User: The target is an ABM domain-containing protein from Actinomycetes.

Target sequence: MQPVTWINIFAVPADRAEEFSAIWHDLFAPHFSAKPGFVSYRMHRATSPDTRFRFVNVTLWESAEHIAAAHDERFRELVSRPELDGITAHPGIYEIISEG

Starting antibody Fv, with heavy (H:) and light (L:) chains each numbered sequentially: VH: QVQLVESGGGLVKPGGSLRLSCVSSGFSLNKYIMSWVRQAPGGGLEWVANIIQYVDMEYYVDSVKGRFTSSRDNTKNSLFLQLNSLRAEDTGIYYCTRIESKENNWGQGTLVTVSS VL: DVVLTQSPLSLPVILGQPASISCRSSQSLLDDYGDTRLNWFQQRPGQSPRRLIYKVSNRDSGVPERFSGSGSGTDFTLEISRVEAEDVGIYYCMQDNPVSSTFGQGTKVEIK

None of these binders has been made or assayed, so every structure and binding effect is a prediction.

Is there any binding benefit from Y to F at position H:54?

Model: No benefit and no harm are predicted, so the parent stays. In CDR-H2, H:Y54 hydrogen-bonds to the backbone of target A68 and rests against A68 and H71. Phenylalanine cannot make that bond but lies against target H71, F75 and R76, suggesting that the ring matters more than the hydroxyl.

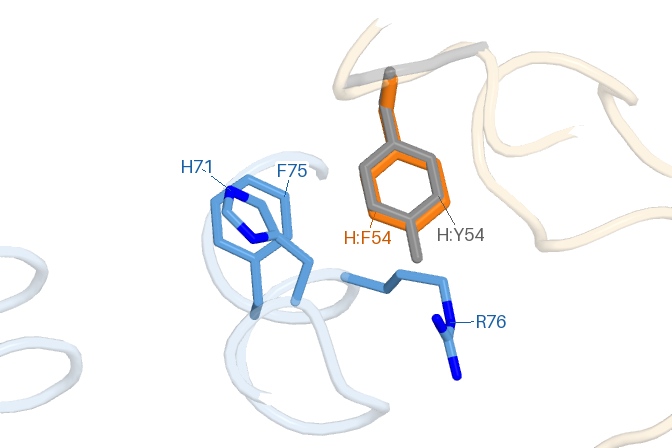
Y to F at H:54 beside target H71, F75 and R76, with the old side chain gray, the new one orange and target residues blue. Dashes in these pictures mark polar contacts in a single prediction; only those that persist from model to model count as bonds in the text.

User: If we swap in Y to K at position L:33, does the binder hold the target any differently?

Model: Yes, it is predicted to lose some hold. L:Y33, in CDR-L1, touches target K35, P36 and A69 and hydrogen-bonds to the A70 backbone. The mutant cannot be placed reliably, but losing the ring and bringing a positive charge near target K35 could both hurt.

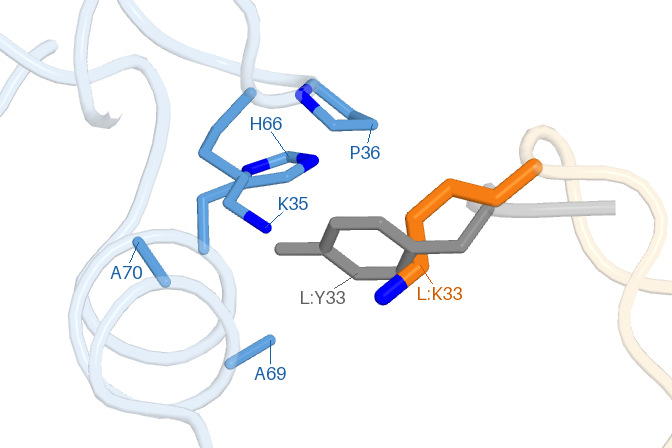
Y to K at L:33, overlaid on the parent's pose near target K35, P36, A69 and A70.

User: Does S to K at position H:101 strengthen binding?

Model: No, predicted binding gets weaker. H:S101, in CDR-H3, only grazes target E73. Lysine lies against that glutamate without forming a salt bridge, so it may add bulk with little electrostatic return.

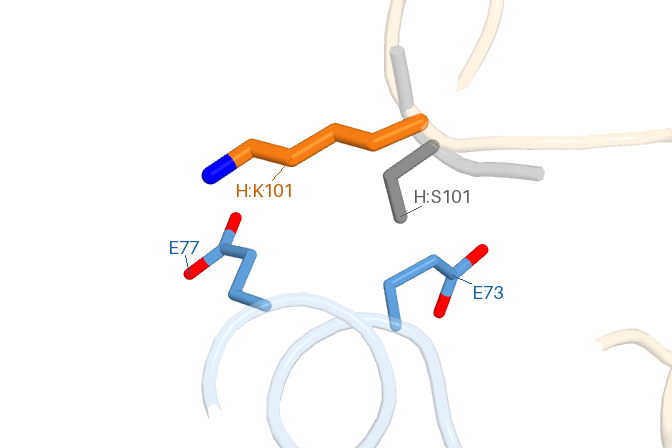
S to K at H:101, with target E73 and E77.

User: Characterise the effect of E to D at position H:100.

Model: Neutral: modelled binding is essentially unaltered, and the parent is kept. Both acids form a salt bridge from CDR-H3 to target R76 while sitting near the like-charged E73. The shorter side chain apparently reaches well enough.

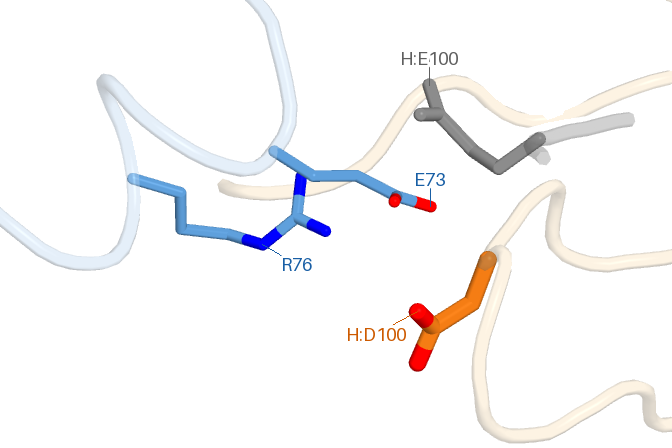
E to D at H:100, with target E73 and R76.

User: What happens to affinity with S to H at position H:101?

Model: Predicted affinity falls. Histidine presses against target E73, which serine only brushes. As with lysine, more contact brings no gain, suggesting that this spot suits a small residue.

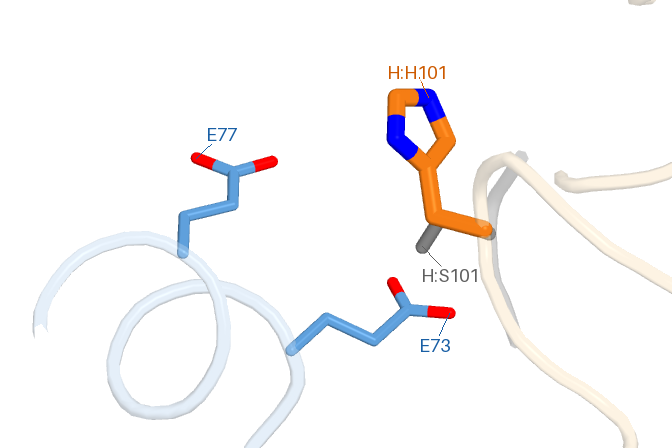
S to H at H:101, with target E73 and E77.

User: Describe how the mutant with Y to R at position H:54 binds compared with the parent.

Model: It is predicted to bind far more weakly. Tyrosine sits against target A68 and H71, while the arginine mutant has no dependable pose. Since phenylalanine is tolerated, this patch probably wants an aromatic ring rather than a flexible cation, especially with target R76 nearby.

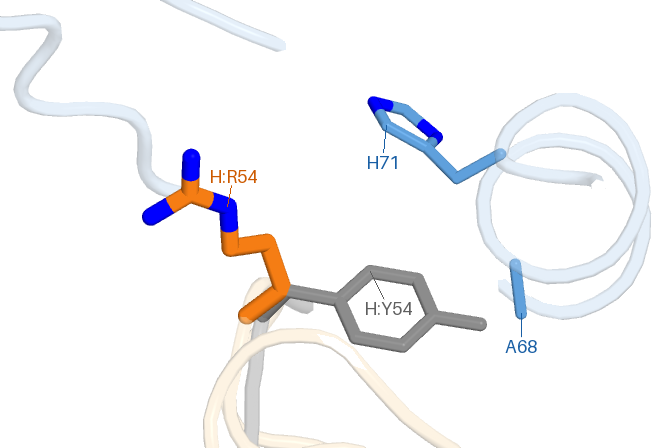
Y to R at H:54, overlaid on the parent's pose near target A68 and H71.

User: Any binding benefit from K to D at position H:31?

Model: None; it is a predicted liability. H:K31, in CDR-H1, hydrogen-bonds to target R76 through its backbone, which aspartate could also do in principle. The mutant's placement is uncertain, and the contacts do not explain the loss.

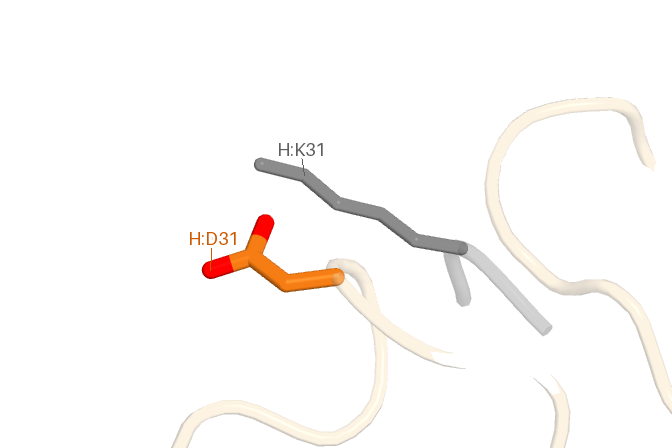
K to D at H:31, with no target residue close enough to draw.

User: If we swap in P to Y at position L:98, does the hold change?

Model: Not really; it is predicted to be much as before, so the parent stands. L:P98, in CDR-L3, skims target A68, whereas tyrosine rests on A69. The ring seems to fit without adding much.

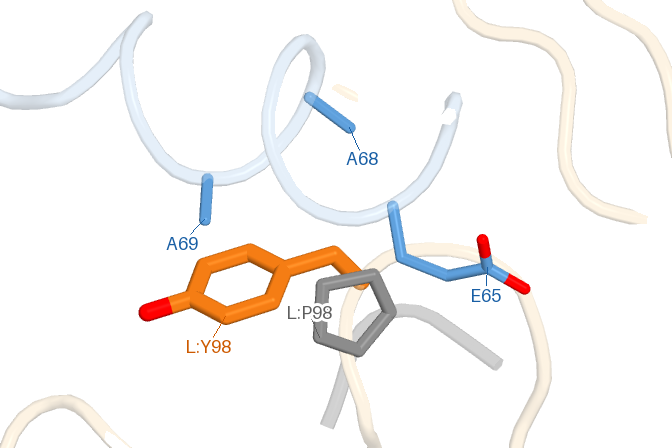
P to Y at L:98, with target E65, A68 and A69.

User: Does V to Y at position H:55 strengthen the hold?

Model: No, predicted binding gets much weaker. H:V55, in CDR-H2, nestles against target W6, I67 and A68. No trustworthy pose emerges with tyrosine, which is plausibly too large for this hydrophobic spot.

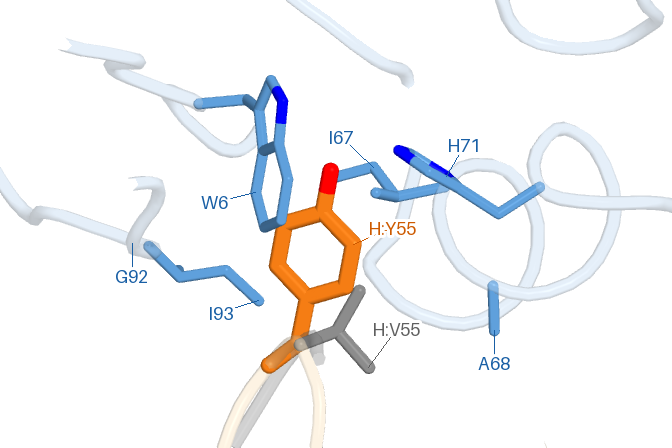
V to Y at H:55, overlaid on the parent's pose near target W6, I67, A68 and H71.

User: Characterise the effect of V to N at position L:99.

Model: Unfavourable: modelled binding suffers. Valine and asparagine both lie against target E65 from CDR-L3, but the amide gains no hydrogen bond. A polar group may be paying to shed water where a nonpolar one need not.

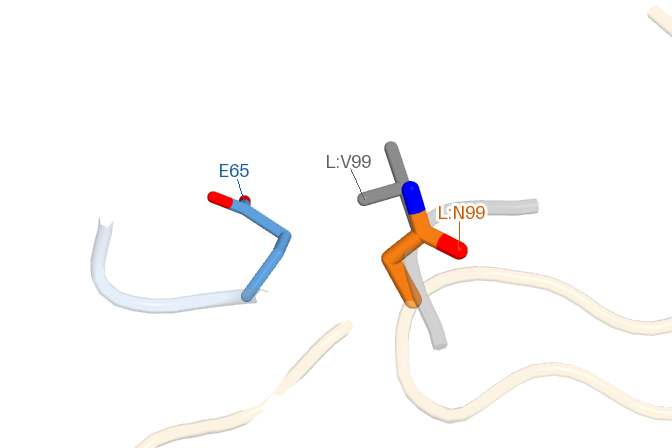
V to N at L:99, with target E65.

User: What happens to affinity with E to S at position H:58?

Model: Predicted affinity rises sharply, and this mutant becomes the parent. Neither residue at this CDR-H2 position keeps contact with the target, so the effect looks indirect. Elsewhere, H:Y54 gains contact with target R76, L:D32 forms a salt bridge with target K35, and L:Y33 switches from leaning on K35 to hydrogen-bonding with it. Removing a negative charge may ease the approach to a helix bearing target E65, or let the loop settle differently.

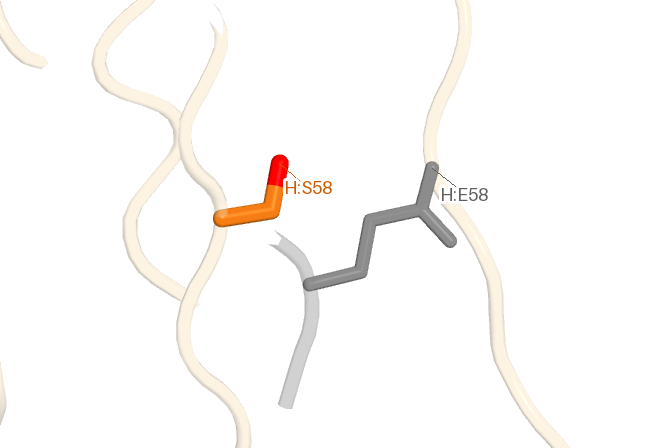
E to S at H:58, with no target residue close enough to draw.

User: Describe how V to Y at position H:55 affects binding compared with this new parent.

Model: The mutant is predicted to bind more weakly. Valine here touches target W6 and H71. Tyrosine reaches W6, I67, P91 and I93, but the binder shifts. H:Q53 and L:D32 gain hydrogen bonds, while H:Y54, H:M57 and H:Y59 lose contact with target R76, A68 and E65, respectively. The large ring seems to fit only at its neighbours' expense.

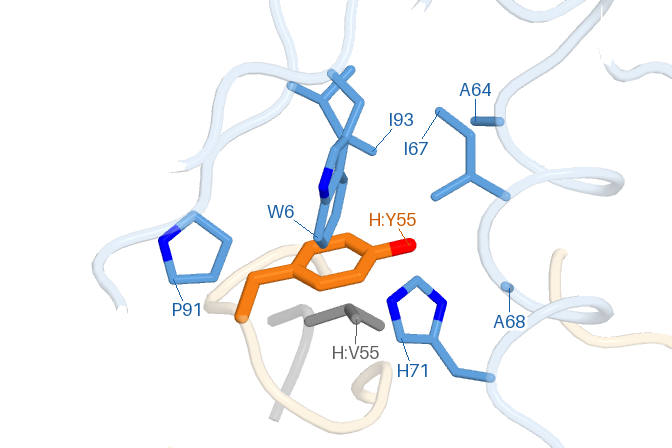
V to Y at H:55, with target W6, I67, H71, P91 and I93.

User: Any binding benefit from P to I at position L:98?

Model: None; the predictions make it a liability. Proline now rests on target A69, and isoleucine covers both A68 and A69. However, H:I52 and H:M57 lose A68, and H:Y54 loses target R76. Bulk alone is an unlikely cause, given that tyrosine is tolerated in the earlier parent, but isoleucine's branched shape may displace the heavy chain.

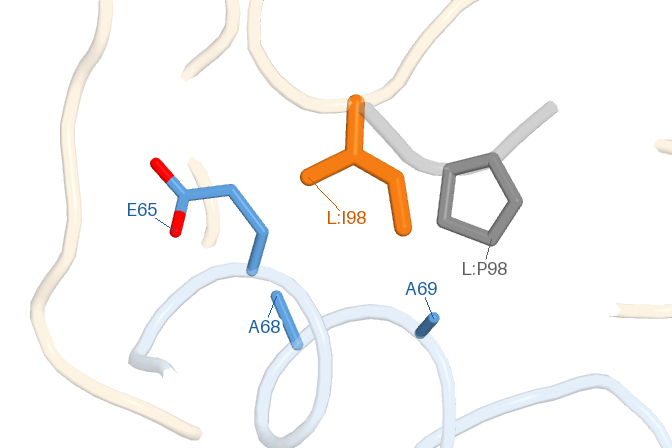
P to I at L:98, with target E65, A68 and A69.

User: If we swap in P to G at position L:98, does the binder hold on differently?

Model: Yes, it is predicted to lose much of its hold. Glycine gives up proline's contact with target A69. The L:D32 salt bridge to target K35, the L:Y33 hydrogen bond to target D72 and the H:Y54 contact with target R76 also go, despite a new salt bridge from H:K102 to target E77. Having no side chain probably leaves a gap and loosens the loop.

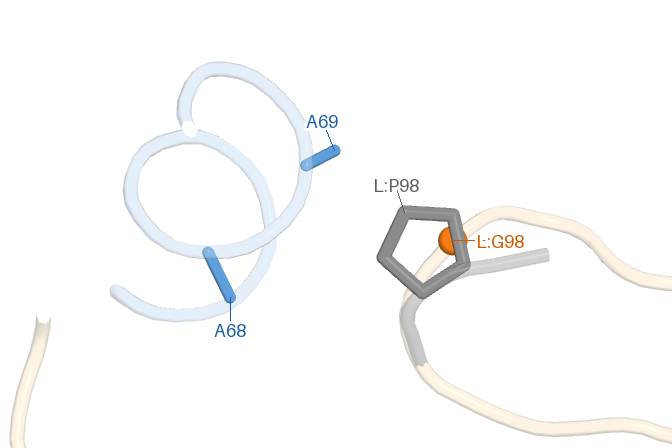
P to G at L:98, with target A68 and A69.

User: Does Y to R at position L:33 strengthen binding?

Model: No, computed binding gets weaker. In this parent, tyrosine hydrogen-bonds to target K35 and D72 and lies along D72 and R74. Arginine keeps only the R74 contact. As with lysine, a cation seems a poor replacement for the ring near these basic residues.

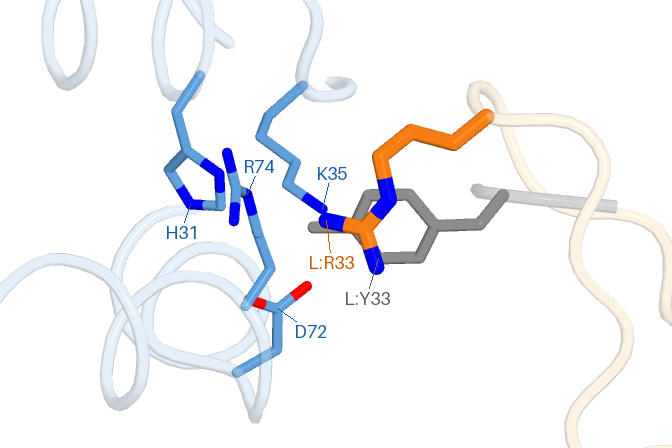
Y to R at L:33, with target H31, K35, D72 and R74.

User: Characterise the effect of N to T at position L:97.

Model: Favourable: predicted binding improves, and the substitution is carried forward. Neither residue touches the target consistently, so contacts do not explain the gain. Threonine might help position the neighbouring L:P98 and L:V99 in CDR-L3.

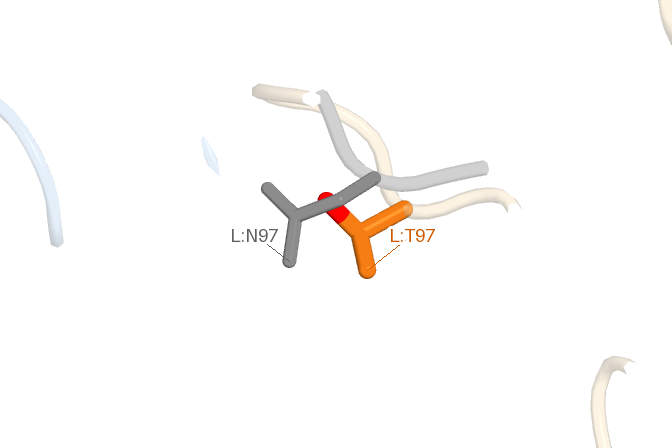
N to T at L:97, with no target residue close enough to draw.

User: Which design is best overall?

Model: The one combining E to S at position H:58 with N to T at position L:97. It is predicted to bind far better than the start, with a confidently modelled interface.

Its sequence: VH: QVQLVESGGGLVKPGGSLRLSCVSSGFSLNKYIMSWVRQAPGGGLEWVANIIQYVDMSYYVDSVKGRFTSSRDNTKNSLFLQLNSLRAEDTGIYYCTRIESKENNWGQGTLVTVSS VL: DVVLTQSPLSLPVILGQPASISCRSSQSLLDDYGDTRLNWFQQRPGQSPRRLIYKVSNRDSGVPERFSGSGSGTDFTLEISRVEAEDVGIYYCMQDTPVSSTFGQGTKVEIK

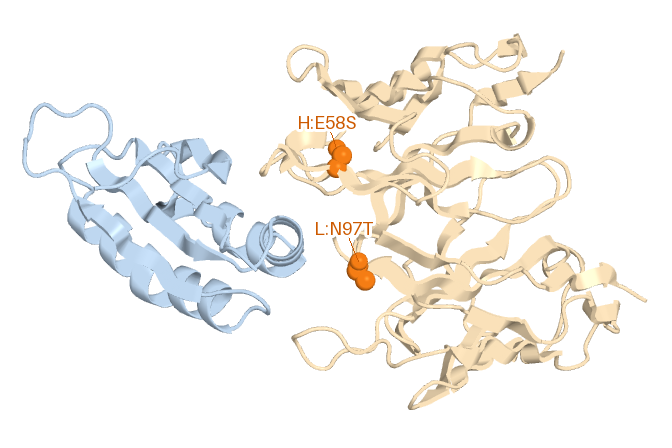
The whole final complex, with the target pale blue, the binder pale orange and side chains that differ from the start as orange spheres.

User: What does this target want from a binder?

Model: The predictions favour nonpolar coverage of target A64 to A69 and nearby W6 and I93, supplied by H:I52, H:V55, H:M57, H:Y59, L:P98 and L:V99. Compact valines suit H:55 and L:99, and proline suits L:98. An aromatic ring at H:54, tyrosine or phenylalanine, covers target H71, F75 and R76.

Polar contacts surround that core. An acid at H:100 pairs with target R76, a small serine at H:101 hydrogen-bonds to target E73, L:D32 pairs with target K35, and L:Y33 bridges target K35 and D72. Both predicted gains come from positions without steady target contact, where serine is favoured at H:58 and threonine at L:97.

The predictions argue against lysine or arginine at L:33, arginine at H:54, tyrosine at H:55, larger residues at H:101, aspartate at H:31, asparagine at L:99, and glycine or isoleucine at L:98. Extra contact at one position is no advantage in these models when it pulls the neighbours off the target.